Engineer: A tryptophan stands out at this site on the bacterial twitching motility protein PilT, and a helical minibinder is modelled against it.

The target sequence is MRYLLDTHIFLWWIVDQPKLSAAAKCVIAAPDHEMYVSAASTWEMIIKSVIGKLSLPPSPEEFIRDQLRINRMLPLPITIEHSLTLATLPMIHKDPFDRMLIAQTIFEEMVLITDDPVIKNYQVNVFPSC

The starting binder is SKSKKIRKKLKKLMKKLKKLLKIFRKYGTLSEKDRKEFNKYLEQAEDIVEGEYSKYVSDELKEEFKEILKERLLLFAKERERKRKAAQ

This is the structural model for those sequences.
Amino acid sequence: MRYLLDTHIFLWWIVDQPKLSAAAKCVIAAPDHEMYVSAASTWEMIIKSVIGKLSLPPSPEEFIRDQLRINRMLPLPITIEHSLTLATLPMIHKDPFDRMLIAQTIFEEMVLITDDPVIKNYQVNVFPSC
Amino acid sequence: SKSKKIRKKLKKLMKKLKKLLKIFRKYGTLSEKDRKEFNKYLEQAEDIVEGEYSKYVSDELKEEFKEILKERLLLFAKERERKRKAAQ
């Protein structure tokens, strides 16, 4: 099964956040599943780090790169097809990074791991993280 | 004043967090009890720094809290890597 991680779920996994459910932890840890992290998420994390809204250890880009490798998380690039899929999304969720994750999940036929209740209003497969 | 009470509470929480981070650095992990206390103090500190009381927190205290968050990420990341290697 191919899963796409919401940006904060990636960070919650790294810090063993108690809000992350046991079921979500089992899915993320399972060797039979493929865990993807989108370029949209790494883009968001770098922007937030630069503007002081996310505190990453120095160097932030090396930290993120290392965590993807260590946790066997697969990079998901943003393609033209992903961008075109955004045009089909109703304007329910306003965050452009979350909208890209939704578009990618739909186009790639993945399952999005998230706790955001607004996302269930899209036609997207969701695995609840809480 | 309300501002002084909020700053005093945040300083106390950050002192407790730093003590637990020192233990984490020394042993590479936290006990189940210490981990629960760390998460409890962290949630309370985050509520102050990022919640409705943020306006009472000086820039210096906010920067000190950001350093705690950076070290938390680093230490938990190292612990997870060690656990994955031990399971191989």

How do they meet?

Analyst: The binder's third helix runs across target Trp13, Val15, Leu56, Pro57, Phe63 and Ile70, while its second helix reaches target Asp16 and Pro18. All structures and binding effects here are computed, not measured, and may be mistaken.

Engineer: What does the binder replacement Phe76→Arg do?

Analyst: Predicted binding is far weaker. Phe76, in the third helix, rests against target Val15 and Asp16, whereas the mutant has no reliable placement. Arginine could in principle pair with the aspartate, but its charge probably suits the valine surface poorly.

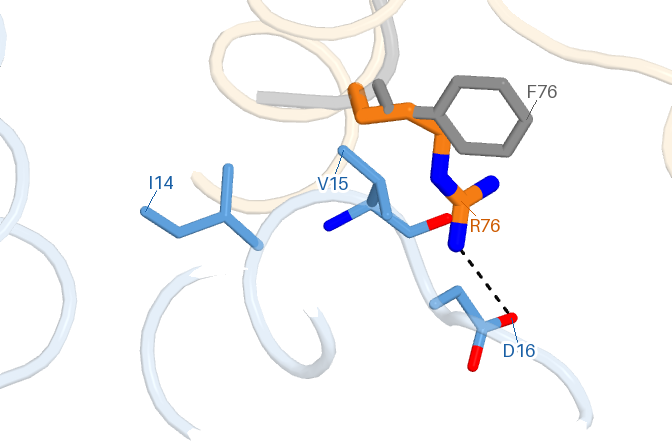
Phe76→Arg beside target Ile14, Val15 and Asp16, with the old side chain gray, the new one orange and target residues blue. Dashes in these pictures mark polar contacts in a single prediction; the discussion ignores those that don't recur across predictions.

Engineer: And Leu73→Met, a turn earlier?

Analyst: It is superior by the score and becomes the working design. Like leucine, methionine contacts target Val15, Leu56, Pro57 and Phe63, so its flexible, unbranched chain may simply fit that hydrophobic patch better. The gain comes despite binder Glu79 approaching the similarly charged target Asp16.

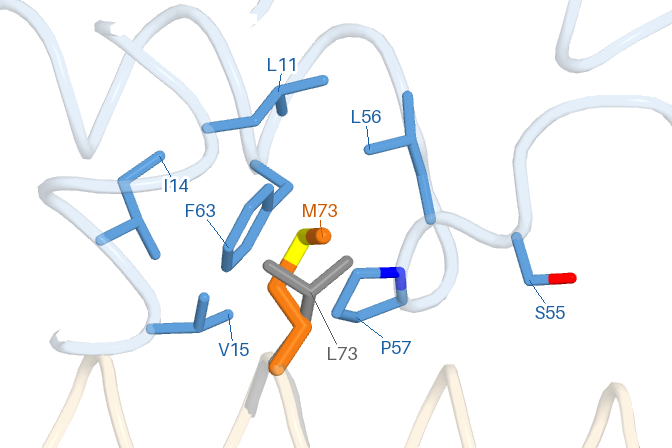
Leu73→Met among target Val15, Leu56, Pro57 and Phe63.

Engineer: What about Leu69→Asn in the same helix?

Analyst: That is expected to reduce affinity. Leucine lies against target Ser55, which the more polar asparagine only grazes. Binder Lys66 also loses its hydrogen bond to the backbone of target Gly52, suggesting that this edge loosens.

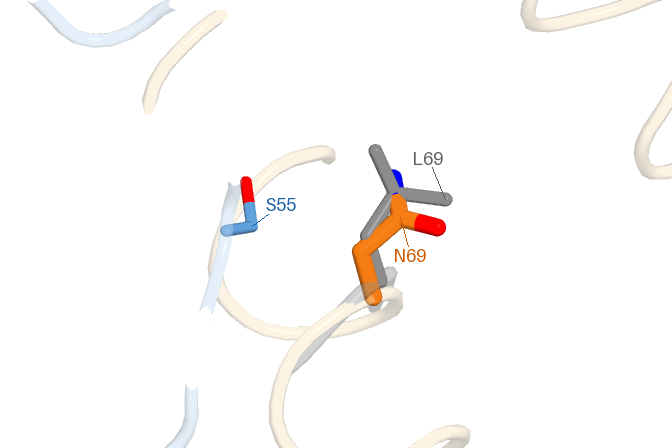
Leu69→Asn next to target Ser55.

Engineer: How does Asn39→Trp fare, in the second helix?

Analyst: Predicted binding is stronger, and Trp39 joins Met73 in the working design. Asparagine meets only target Pro18, while tryptophan also covers Val15 and Gln17. Its broad ring plausibly buries more of this stretch.

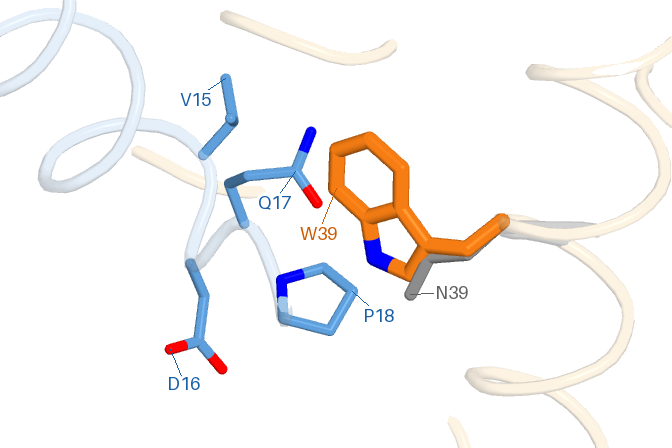
Asn39→Trp with target Val15, Gln17 and Pro18.

Engineer: What happens with Arg72→His, in the third helix?

Analyst: The mutant is inferior by the score. Either side chain touches target Val15, but binder Lys70 loses target Leu56. Binder Glu79 moves away from target Asp16, which ought to help, so the contacts give no clear explanation.

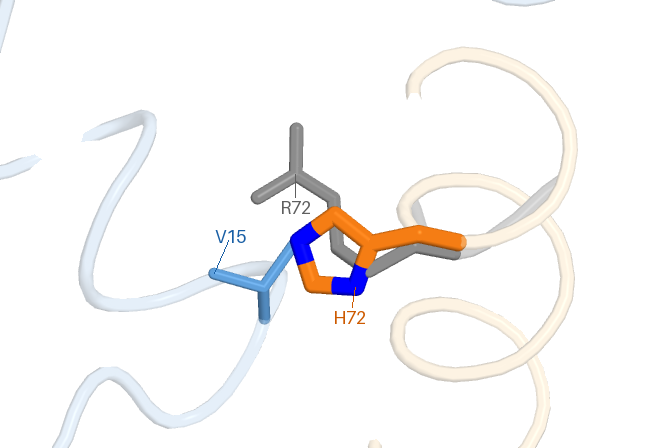
Arg72→His beside target Val15.

Engineer: And reversing a charge with Lys70→Glu?

Analyst: Predicted binding is about the same, so lysine stays. Glutamate keeps the contacts with target Ser55 and Leu56 and adds Pro57. The sign of the charge seems unimportant here.

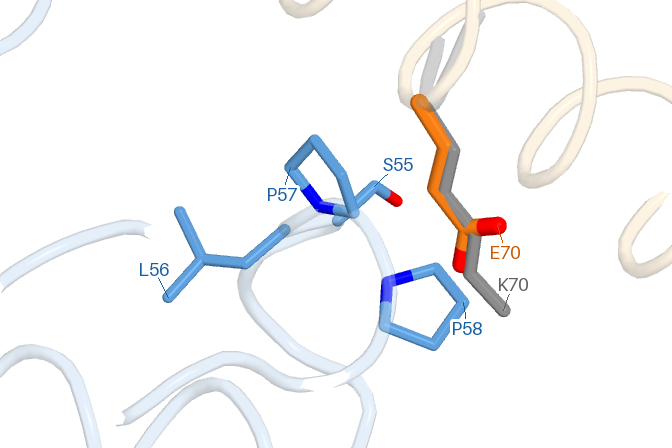
Lys70→Glu along target Ser55, Leu56 and Pro57.

Engineer: What does going back with Met73→Leu give?

Analyst: Weaker predicted binding. Leucine meets the same target residues, and binder Lys70 and Leu74 even gain contacts with target Pro57 and Phe63, respectively. Those contacts don't explain the preference for methionine, but it holds with or without Trp39.

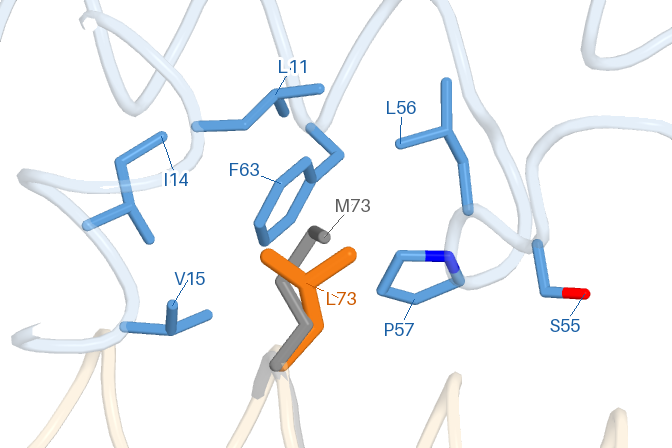
Met73→Leu among target Val15, Leu56, Pro57 and Phe63.

Engineer: How about Trp39→Lys?

Analyst: It is expected to reduce affinity sharply. Lysine retains target Pro18 but gives up Val15 and Gln17. A slender charged chain apparently cannot cover the surface as the ring does.

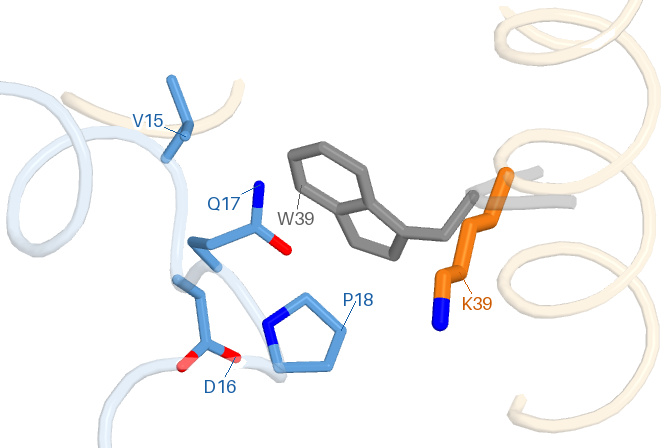
Trp39→Lys with target Val15, Gln17 and Pro18.

Engineer: And Phe76→Ala?

Analyst: By the score, it is far inferior. Where the ring lies against target Val15 and Asp16, alanine merely brushes Ile14 and Asp16. The binder shifts: its Lys70 and Arg72 lose contacts, and its Glu50 meets target Lys53, Leu54 and Ser55. The ring likely helps seat the helix.

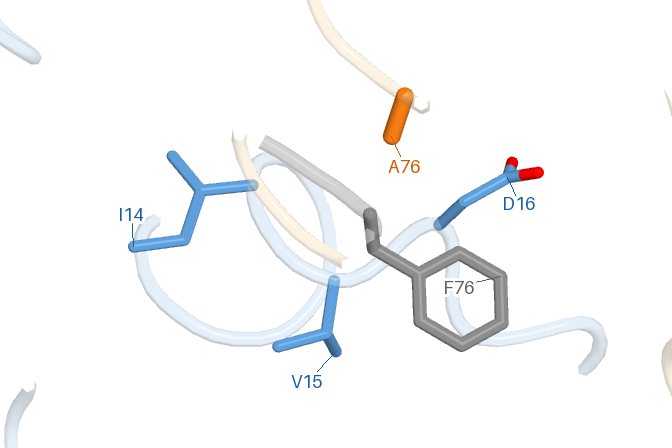
Phe76→Ala beside target Ile14, Val15 and Asp16.

Engineer: What does Leu69→Asn do now that Trp39 is present?

Analyst: Predicted binding is again weaker. Asparagine hardly reaches target Ser55, and this time binder Arg72 loses target Val15 while binder Met73 loses target Leu56. Leucine seems to support its neighbours' contacts in both settings.

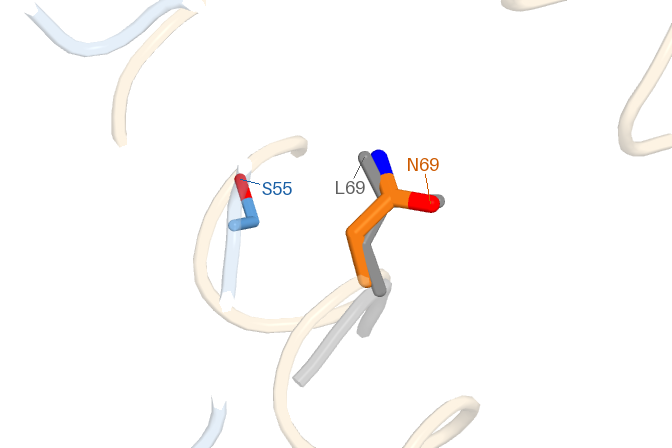
Leu69→Asn next to target Ser55.

Engineer: What about Arg72→His/Arg80→Val together?

Analyst: The pair is expected to enhance affinity, and both enter the working design. His72 has no lasting target contact, giving up Val15. Further along the third helix, Arg80 touches target Trp13, hydrogen-bonds to its backbone and forms a salt bridge with Asp16; valine instead nestles against target Ile14, Val15 and Asp16. Binder Arg84 takes over the Trp13 contacts, binder Met73 trades target Val15 and Leu56 for Ile14, and binder Arg35 loses its salt bridge to Asp16.

Since Arg72→His alone is inferior by the score, Val80 probably drives the gain, perhaps by adding nonpolar contact while making room for Arg84. No mutant shows Val80 without His72, though.

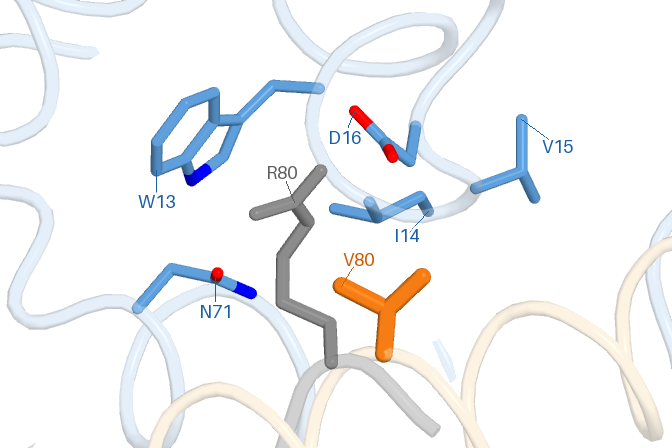
Arg80→Val with target Trp13, Ile14, Val15 and Asp16.

Engineer: How does Phe76→Val compare with that design?

Analyst: Predicted binding is much weaker. Valine still touches target Val15, but binder Val80 loses target Ile14 and Val15. With arginine and alanine also faring badly, the position appears to need a large nonpolar surface.

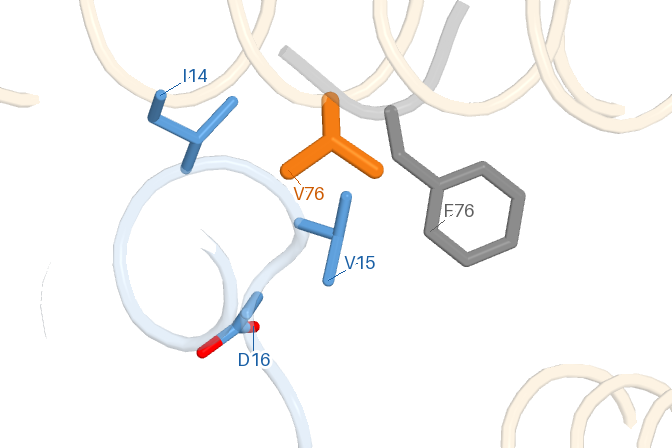
Phe76→Val beside target Ile14, Val15 and Asp16.

Engineer: And Trp39→Arg/Lys70→Gly?

Analyst: That mutant is far inferior by the score. In the working design, Trp39 covers target Gln17 and Pro18, and Lys70 lies along target Ser55 and Leu56; the mutant has no dependable bound arrangement. Losing the ring could matter, as could glycine destabilizing the helix, but their effects cannot be separated.

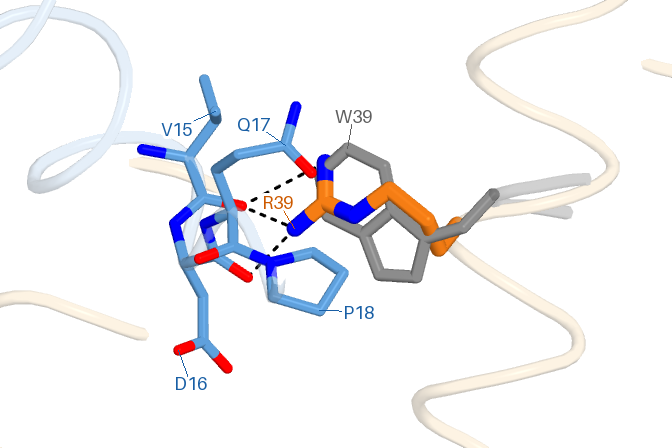
Trp39→Arg with target Val15, Gln17 and Pro18.

Engineer: What about Arg84→Tyr, near the third helix's tip?

Analyst: A large drop in affinity is expected. Arginine touches target Trp13, hydrogen-bonds to its backbone and pairs with Asp16. Tyrosine loses all that and only skims target Ile70 and Arg72. Binder Arg35 regains its salt bridge to Asp16, apparently without making up the loss.

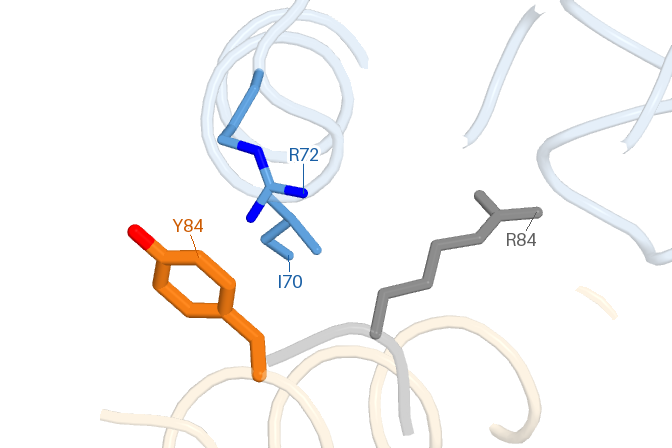
Arg84→Tyr near target Ile70 and Arg72, with the old binder laid onto the new pose.

Engineer: And Ala77→Tyr, in the same helix?

Analyst: Predicted binding is far weaker. Alanine sits against target Phe63, and tyrosine reaches Ile14 and Pro57 as well. However, binder Met73 and Val80 both lose target Ile14, so the ring may crowd out better-fitting neighbours.

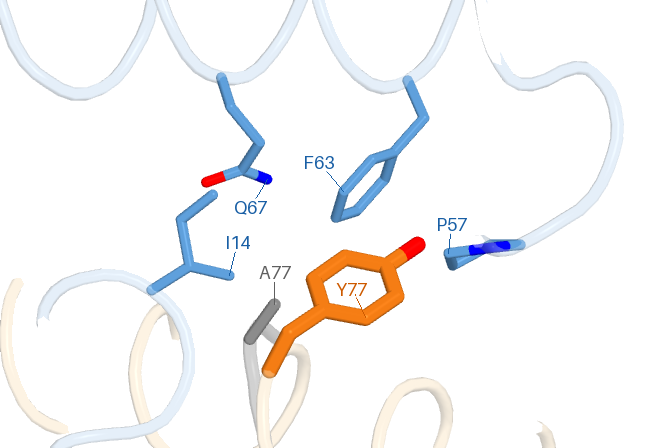
Ala77→Tyr among target Ile14, Pro57, Phe63 and Gln67.

Engineer: What does Leu74→Thr do?

Analyst: It is roughly level by the score, and leucine stays. Leucine leans on target Pro57, which the smaller threonine scarcely reaches, so that contact seems to contribute little.

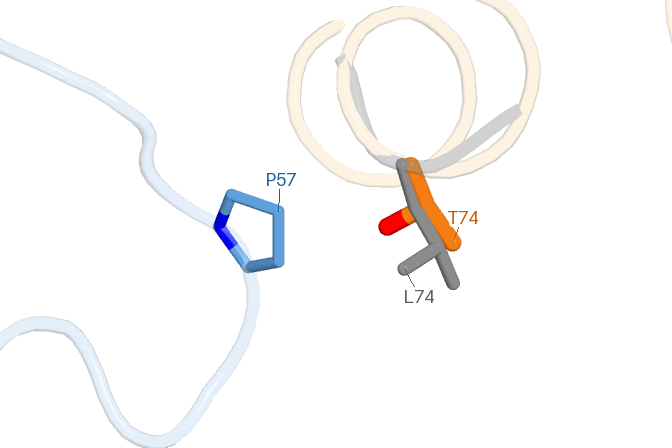
Leu74→Thr next to target Pro57.

Engineer: How about Lys66→Arg?

Analyst: Expected affinity is essentially unchanged, so lysine remains. From the third helix, either side chain donates a hydrogen bond to the backbone of target Gly52, which may be why they are interchangeable.

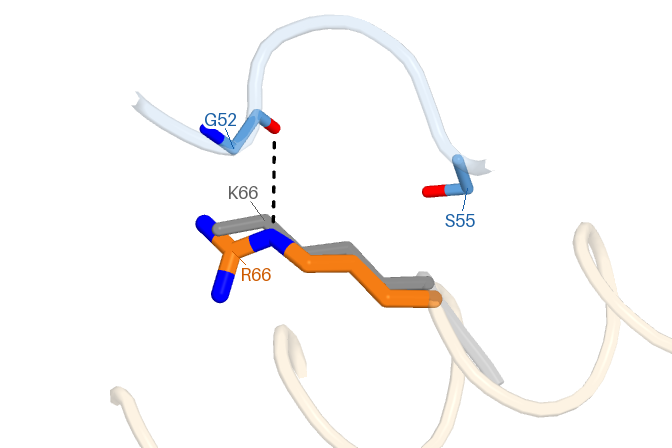
Lys66→Arg near target Gly52 and Ser55.

Engineer: And Glu81→Trp?

Analyst: It is expected to reduce affinity greatly. Glutamate, late in the third helix, rests on target Ile70, but the mutant cannot be placed with confidence. The ring may be too bulky, though there are no reliable contacts to confirm that.

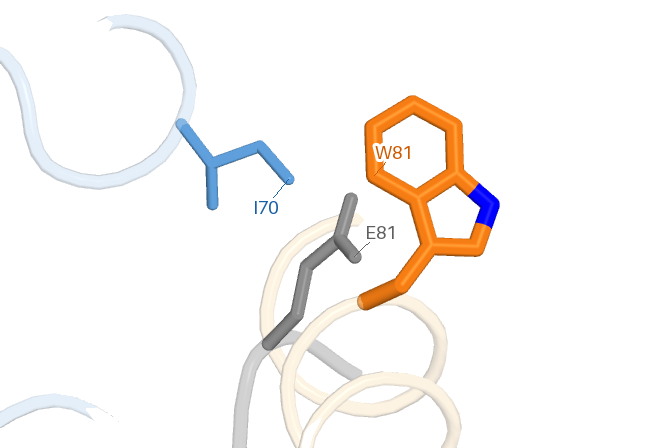
Glu81→Trp beside target Ile70, with the mutant laid onto the earlier design's pose.

Engineer: Which design is best overall?

Analyst: The one carrying Asn39→Trp/Arg72→His/Leu73→Met/Arg80→Val. Its predicted binding is far stronger than the starting binder's, and its interface is modelled with confidence.

Its sequence is SKSKKIRKKLKKLMKKLKKLLKIFRKYGTLSEKDRKEFWKYLEQAEDIVEGEYSKYVSDELKEEFKEILKEHMLLFAKEVERKRKAAQ

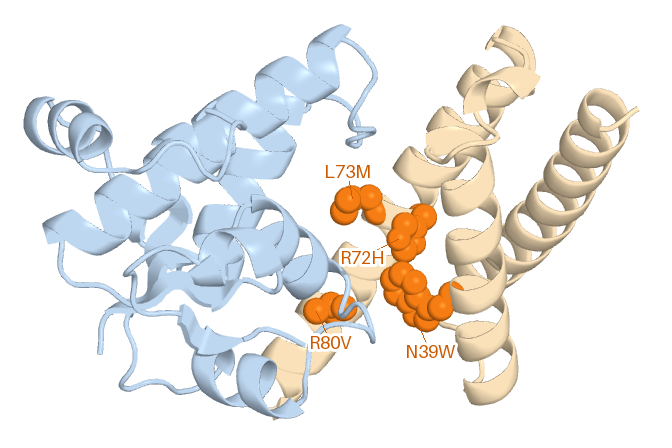
The whole final complex, with the target pale blue, the binder pale orange and side chains that differ from the start as orange spheres.

Engineer: So what does this target want from a binder?

Analyst: The predictions favor broad aromatic rings at binder positions 39 and 76: tryptophan over target Gln17 and Pro18, and phenylalanine on target Val15. They favor flexible Met73 against target Ile14, Pro57 and Phe63, nonpolar Leu69 by target Ser55, and compact Ala77 and Val80, the latter seen only alongside His72. Binder Arg84 supplies a polar anchor, linking the backbone of target Trp13 with Asp16.

Binder positions 66, 70 and 74 tolerate arginine, glutamate and threonine, respectively. The replacements to avoid, by these predictions, are those that remove either ring, put asparagine at 69, exchange Arg84 for tyrosine, or bring a bulky aromatic into 77 or 81.